The target is a carboxypeptidase regulatory-like domain-containing protein from Planctomycetaceae: MLPSYNTTAFHLCLLLLIALSGCNSSNTPEIPLAPVAGTVMADGQPVVKAMVTFFPNGDTIGKPSFGLTDEKGHYELNFVDDRKGCLPGKHLVTISKFAQPDGSPFPKDMAPEMQTANGIEHIPARFSSSQQTKLYAEVSAEGGQFPFEISLK

The starting design is a 71-residue helical minibinder: VSELDRAFDKFLEYYARAGSSAFVLSVFQDEEVMRLMKIVKNDPDPRVAREAREKLERRMERYARGAKARQ

The predicted pose of the binder on its target:
Amino acid sequence: MLPSYNTTAFHLCLLLLIALSGCNSSNTPEIPLAPVAGTVMADGQPVVKAMVTFFPNGDTIGKPSFGLTDEKGHYELNFVDDRKGCLPGKHLVTISKFAQPDGSPFPKDMAPEMQTANGIEHIPARFSSSQQTKLYAEVSAEGGQFPFEISLK
Amino acid sequence: VSELDRAFDKFLEYYARAGSSAFVLSVFQDEEVMRLMKIVKNDPDPRVAREAREKLERRMERYARGAKARQ
């Protein structure tokens, strides 16, 4: 029984796969992202300058997205590569405001070690810890609005 | 696998160890992190991009180490 020599077929299949992947010319293929925005409110007040992180969870495979809340508690997610949106699927959500004791942000050039020595987490661990949070989001391919209401009490 | 992809994989590793989004906030508000990311993403010389990636990863680790110690 002679072994089959499909070297030419293998090269053609590989070239075809490369060609399909490169259909967008010299551009790297981009993962489709769903636009996601929302608000964070705590006890009826906007949570300002907090980081919202959507980390893929369960059967969702991929990298996280995050957004910083503004003065009205509004956020928009950016994927880890800075594109707008997040992967479709289930995500585990954390909300964190790690800042100076008075709630103000760290100076821009403060060393990491000084930030960790001087900073506090203003959001309870039940929302800010990836190990304790019970906040979830199911993101469709169309994305949407994902408001969060939390209690600091 | 690009130098930027390697940096993102290391970021995810540090985030998993840190256990909170405080790490994400600290990293993406750090001007040196952002400067190094631009070099990793854009510099055409692979040795310069790799050196910037290594510096970036060491700086992210400093944030991750501090965040883990607070748990």
């Amino acid at each position: 029984m002679l072994p089959s020599y499909n070297t030419t077929a293998f090269h053609l299949c590989l070239l075809l796969l490369i060609a399909l992947s490169g259909c967008n010319s010299s551009n790297t293929p981009e993962i489709p992202l769903a636009p996601v925005a929302g608000t964070v409110m705590a006890d009826g007040q906007p949570v300002v300058k907090a980081m919202v992180t959507f980390f893929p969870n369960g059967d969702t495979i991929g990298k996280p997205s995050f957004g910083l809340t503004d003065e009205k508690g509004h956020y928009e997610l950016n994927f880890v590569d800075d594109r707008k949106g997040c992967l479709p699927g289930k995500h585990l959500v954390t909300i964190s405001k790690f800042a100076q004791p008075d709630g103000s942000p760290f100076p821009k050039d403060m060393a990491p070690e000084m930030q960790t020595a001087n900073g506090i987490e203003h959001i309870p661990a039940r929302f800010s810890s990836s190990q304790q949070t019970k906040l979830y989001a199911e993101v469709s391919a169309e994305g949407g609005q994902f408001p969060f209401e939390i209690s600091l009490k | 696998v690009s130098e930027l992809d390697r940096a993102f994989d290391k970021f995810l590793e540090y985030y998993a160890r840190a256990g909170s989004s405080a790490f994400v906030l600290s990293v993406f508000q750090d001007e040196e992190v952002m400067r190094l990311m631009k070099i990793v993403k854009n510099d055409p010389d692979p040795r310069v991009a790799r050196e910037a990636r290594e510096k970036l990863e060491r700086r992210m680790e400093r944030y991750a180490r501090g965040a883990k110690a607070r748990q």

At one side of the site, the binder's first two helices lie against the target's Met51, Phe55 and Phe66, on β-strands, and its loop residues Lys63, Val80 and Phe98. At the other, the fourth helix follows a target helix bearing Pro112, Glu113, Gln115 and Thr116. All structures and binding effects described here are computed, not measured. Each mutant is compared with the parent, the best design up to that point.

## Phe8→Val

Phe8, in the binder's first helix, rests against the target's Lys63 and Val80. With valine in its place, predicted affinity is higher, and the mutant becomes the parent. Val8 touches the same residues, so contacts alone do not explain the gain; a smaller side chain may fit more easily against these loops.

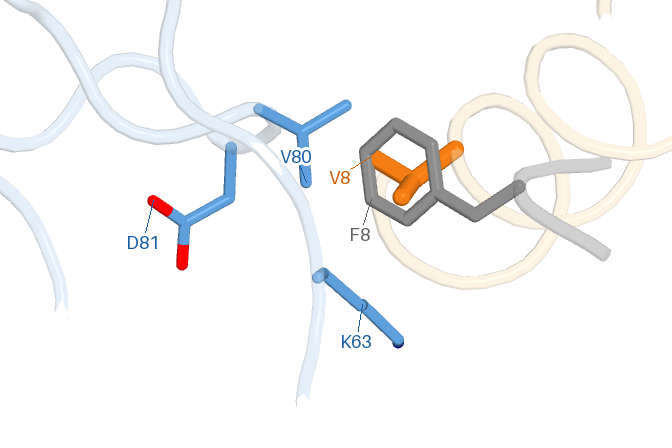
Phe8→Val, with the old side chain in gray, the new in orange, and target residues Lys63, Val80 and Asp81 in blue. Throughout, dashed lines are the polar contacts of just the one model drawn; the text follows the consensus of the predictions, so the two can differ.

## Ser26→Leu

In the binder's second helix, Ser26 only grazes target Phe98 and Gln115. The leucine mutant is expected to be a much stronger binder and is carried forward. Leu26 packs against both residues and reaches target Phe106, while binder Leu25 loses contact with Phe98. Leucine probably buries an aromatic patch that serine is too small and polar to cover.

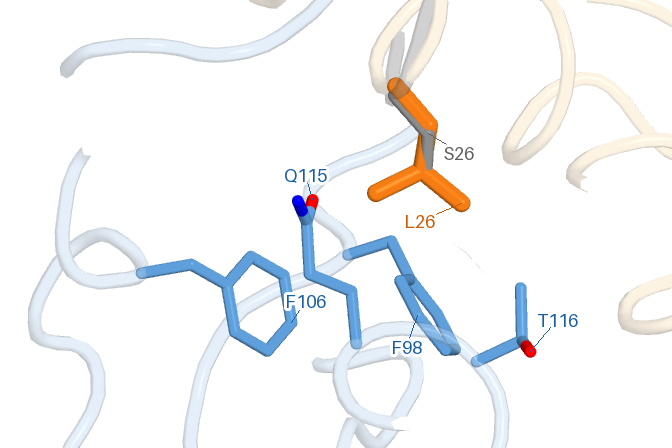
Ser26→Leu beside target Phe98, Phe106, Gln115 and Thr116.

## Tyr63→Gln

Tyr63, in the binder's fourth helix, lies on target Pro112 and Gln115 and hydrogen-bonds to the latter. Glutamine is expected to hurt badly, so tyrosine stays. Gln63 still meets Pro112 but loses Gln115 altogether, suggesting that a flexible amide cannot replace a broad ring with a well-placed hydroxyl.

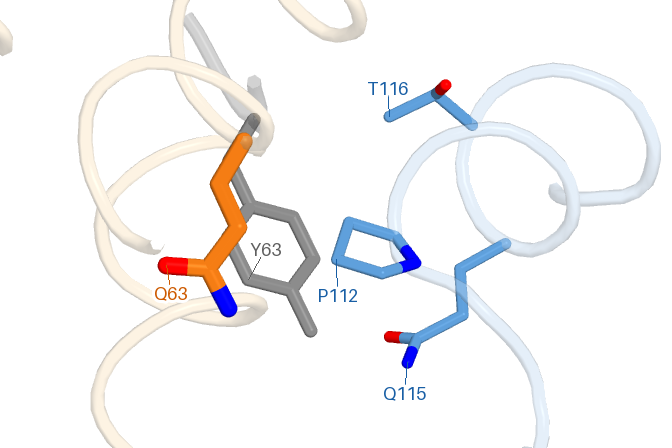
Tyr63→Gln with target Pro112, Gln115 and Thr116.

## Glu31→Gln

The binder's third helix places Glu31 against target Lys108 in a salt bridge. Removing the charge leaves predicted affinity about the same, and the parent is retained. Gln31 keeps the packing without the bridge, which may be worth little because water competes for both charges.

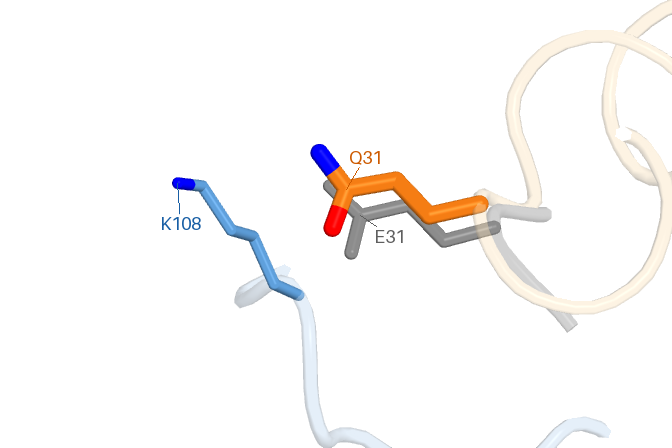
Glu31→Gln next to target Lys108.

## Phe11→Leu

Phe11, on the binder's first helix, contacts target Phe66 and Val80. Predicted affinity is lower with leucine, and the edit is dropped. Leu11 loses Phe66 and scarcely reaches Val80. Although new contacts form elsewhere, the longer aromatic side chain seems necessary to span this part of the site.

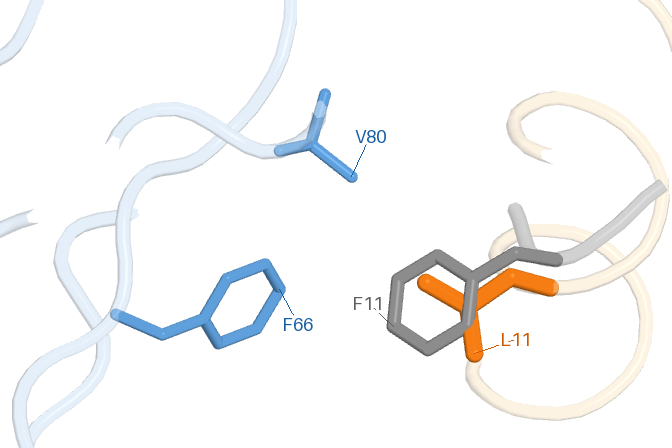
Phe11→Leu near target Phe66 and Val80.

## Leu26→Ser with Arg62→Ile

Binder Leu26 covers target Phe98, Phe106 and Gln115, while Arg62, in the binder's fourth helix, touches target Pro112 and forms a salt bridge with Glu113. The double mutant is expected to be a weaker binder and is set aside. The binder shifts, Ser26 just brushes Phe98, and Ile62 keeps the packing but not the bridge. Uncovering the aromatic patch is a plausible cause, though the effect of Ile62 cannot be separated.

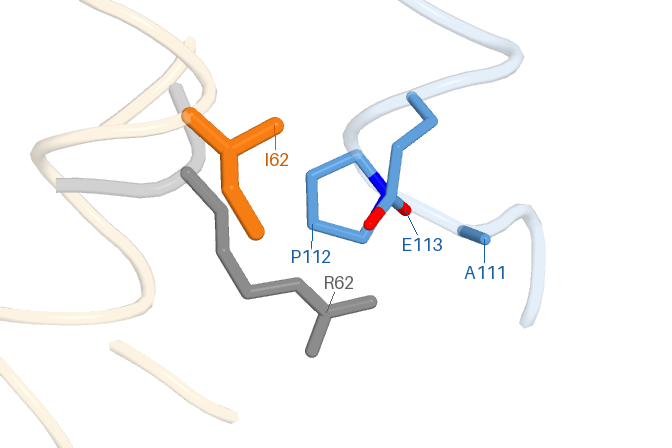
Arg62→Ile with target Ala111, Pro112 and Glu113.

## Leu25→Met

Leu25, in the binder's second helix, sits against target Met51 and Lys97. Methionine makes no appreciable difference to predicted affinity, so leucine remains. Met25 keeps these partners and adds target Phe98; the extra contact may be offset by the cost of ordering a more flexible chain.

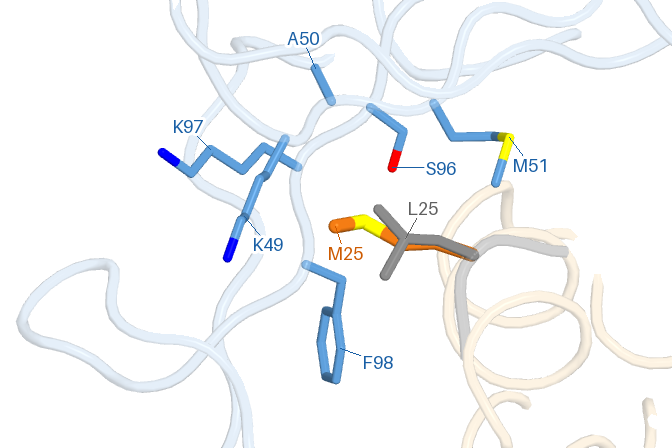
Leu25→Met among target residues including Met51, Lys97 and Phe98.

## Arg70→Ala

Near the binder's C-terminus, Arg70 leans on target Phe98 and hydrogen-bonds to the backbone of Thr116 and Gly119. Alanine is expected neither to help nor to hurt, and the parent stands. Ala70 still touches Phe98 but lacks the hydrogen bonds, which perhaps only just repay the cost of immobilizing an arginine at a helix end.

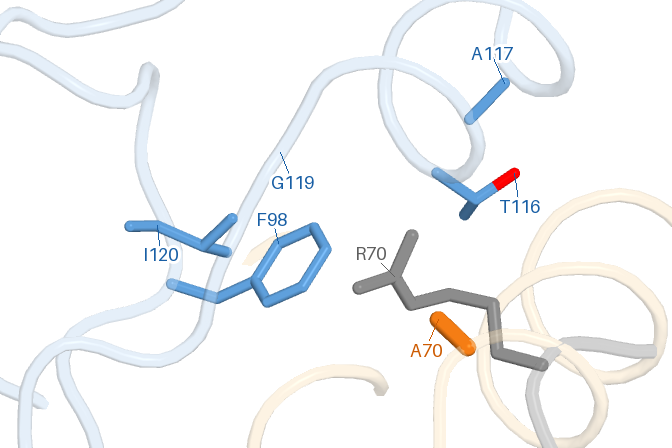
Arg70→Ala with target residues including Phe98, Thr116 and Gly119.

## Lys41→Leu

Lys41, in the binder's third helix, forms a salt bridge with target Asp82. Predicted affinity is far lower for the leucine mutant, which is discarded. Leu41 lies against target Asp81 instead, and the binder moves, its first helix losing contacts with target Lys63, Val80 and Asp81. A positive charge beside this acidic loop probably helps hold the binder in position.

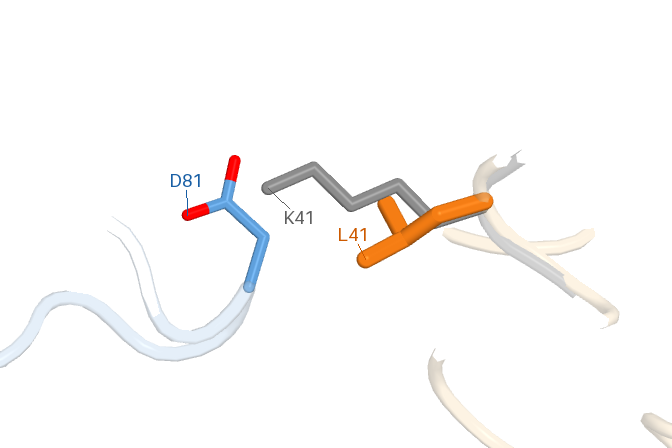
Lys41→Leu near target Asp81, with the old binder superimposed on the new pose.

## Ser21→Glu

Ser21, in the loop before the binder's second helix, hydrogen-bonds to target Thr94. Glutamate is expected to help, and this mutant becomes the parent. Glu21 trades that bond for packing against target Phe55, Thr94 and Ser96, while binder Tyr15 gains contact with target Phe66. No salt bridge appears, so the benefit may come from greater reach.

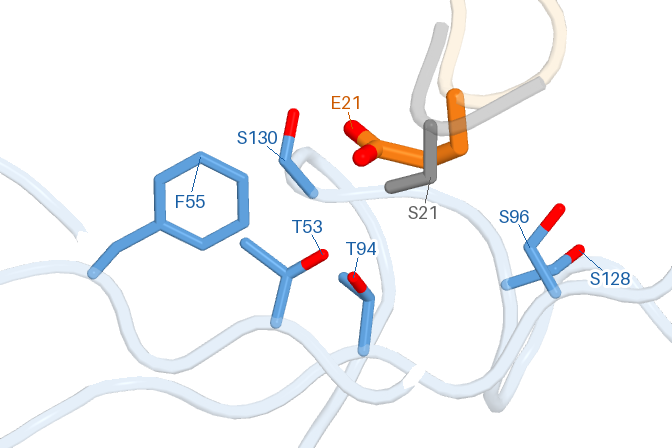
Ser21→Glu facing target residues including Phe55, Thr94 and Ser96.

## Tyr15→Phe with Tyr63→Val

Tyr15, in the binder's first helix, meets target Phe55 and Phe66, and binder Tyr63 engages target Pro112 and Gln115. Together the edits are expected to hurt, and neither is kept. Phe15 retains only Phe55, and Val63 only Pro112. The loss of Gln115 echoes Tyr63→Gln, but either edit could contribute here.

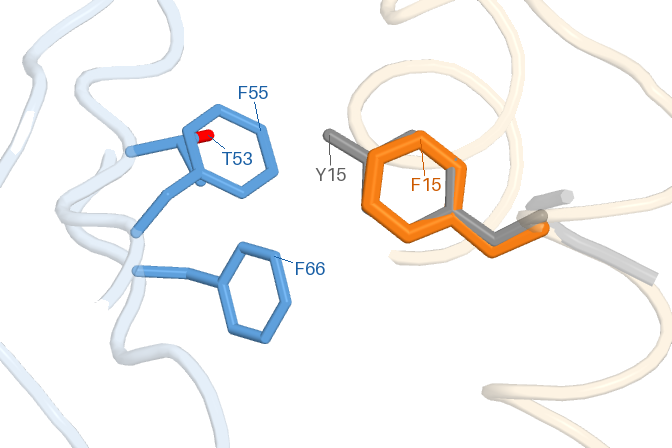
Tyr15→Phe beside target Thr53, Phe55 and Phe66.

## Leu26→Ser

This edit restores the binder's original serine where Leu26 contacts target Phe98, Phe106 and Gln115. The mutant is expected to be a much weaker binder, so leucine stays. Ser26 makes only glancing contacts, and binder Lys41 loses its salt bridge to target Asp82. Binder Leu25 picks up Phe98, but apparently cannot replace a hydrophobic side chain at position 26.

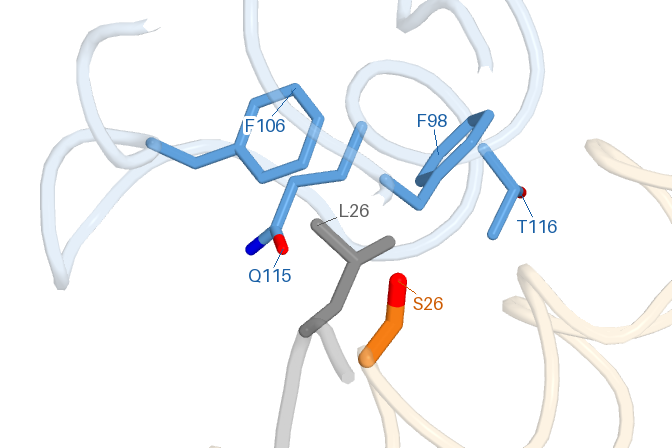
Leu26→Ser with target Phe98, Phe106, Gln115 and Thr116.

## Leu25→Pro

In the current parent, Leu25 touches target Ala50, Met51 and Lys97. Proline lowers predicted affinity sharply and is not adopted. Pro25 reaches only Met51, and binder Glu21 loses target Phe55 and Ser96. Since methionine is tolerated, the likely causes are proline's short reach and its missing amide hydrogen, which may disturb the helix.

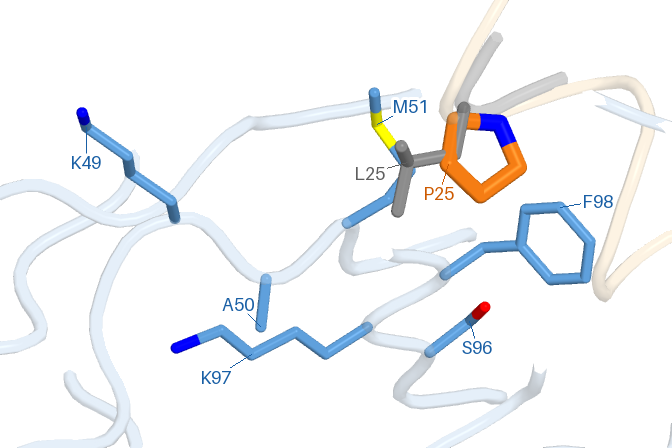
Leu25→Pro among target residues including Ala50, Met51 and Lys97.

## Glu21→Asp with Arg70→Ala

Binder Glu21 lies across target Phe55, Thr94 and Ser96, while binder Arg70 meets target Phe98 and the backbone of Thr116 and Gly119. Shortening both gives lower predicted affinity, and the parent is unchanged. Asp21 hydrogen-bonds to Thr94 and touches Ser96 but misses Phe55; Ala70 merely skims Thr116. Because Arg70→Ala alone is neutral in an earlier parent, the shorter acid is the likelier cause.

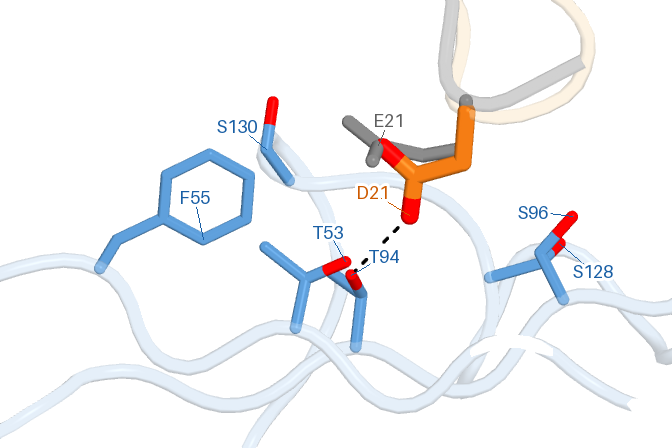
Glu21→Asp facing target residues including Phe55, Thr94 and Ser96.

## Val8→Phe

Binder Val8, now nestled against target Val80 and Asp81, reverts to phenylalanine. This is expected to hurt greatly, and valine is retained. The ring contacts target Lys63, Pro64 and Val80, but the binder shifts: its Asp9 loses a salt bridge to Lys63, and its Phe11 leaves target Phe66 and Val80. Bulk here seems to pry neighboring residues off the target.

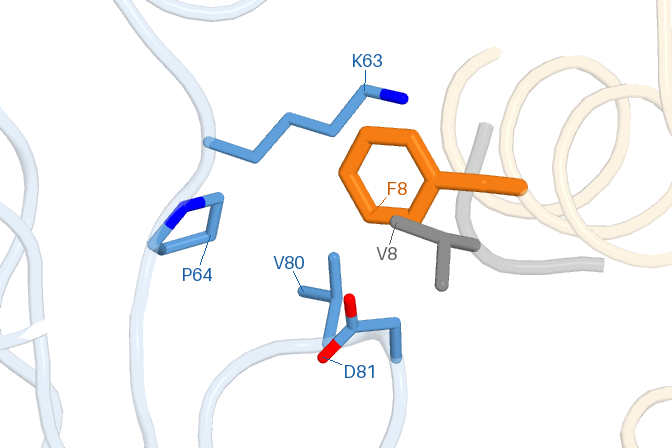
Val8→Phe with target Lys63, Pro64, Val80 and Asp81.

## Val24→Pro with Ala67→Leu

Val24, early in the binder's second helix, contacts target Met51 and Phe66, while Ala67, in its fourth, hardly reaches target Thr116. Predicted affinity is higher for the double mutant, and both edits are kept. Pro24 preserves valine's partners, Leu67 packs against target Phe98 and Thr116, and binder Glu21 gains a hydrogen bond to target Thr94. Leucine may bury more surface, and proline often suits a helix's first turn, but neither edit is tested alone.

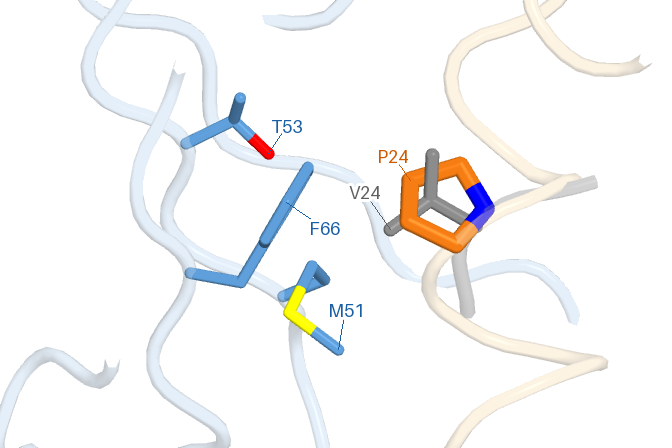
Val24→Pro beside target Met51, Thr53 and Phe66.

## What the target wants from a binder

The best design carries Val8, Glu21, Pro24, Leu26 and Leu67, has a confidently modelled interface, and is expected to be a far stronger binder than the start.

Its sequence is: VSELDRAVDKFLEYYARAGSEAFPLLVFQDEEVMRLMKIVKNDPDPRVAREAREKLERRMERYARGLKARQ

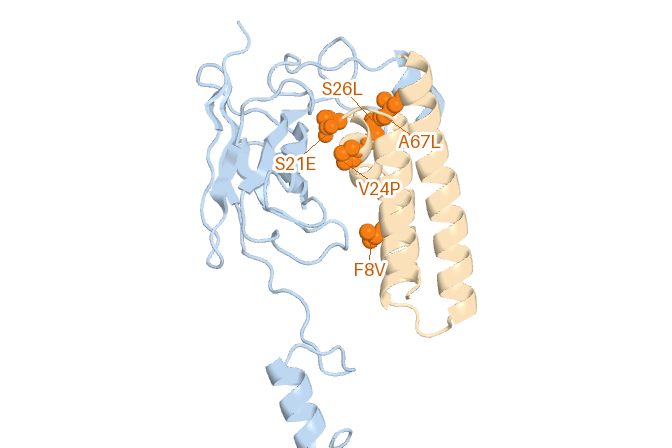
The final complex, with the target in pale blue, the binder in pale orange, and side chains that differ from the start as orange spheres.

The predictions favor hydrophobic cover for the target's aromatic patches. On the binder, this means leucine at 26 against target Phe98 and Phe106, phenylalanine at 11 against target Phe66, and leucine or methionine at 25 over nearby Met51. They also favor tyrosine at 63 for target Pro112 and Gln115, a compact valine at 8, and a glutamate at 21 long enough to reach target Phe55. Binder Pro24 and Leu67 are supported only as a pair.

Polar contacts appear unequal in value. Binder Lys41 is favored opposite target Asp82, whereas the salt bridge of binder Glu31 and the hydrogen bonds of binder Arg70 each seem dispensable. The predictions argue against a bulky ring at binder position 8, leucine at 11 or 41, proline at 25, serine at 26 and loss of the ring at 63.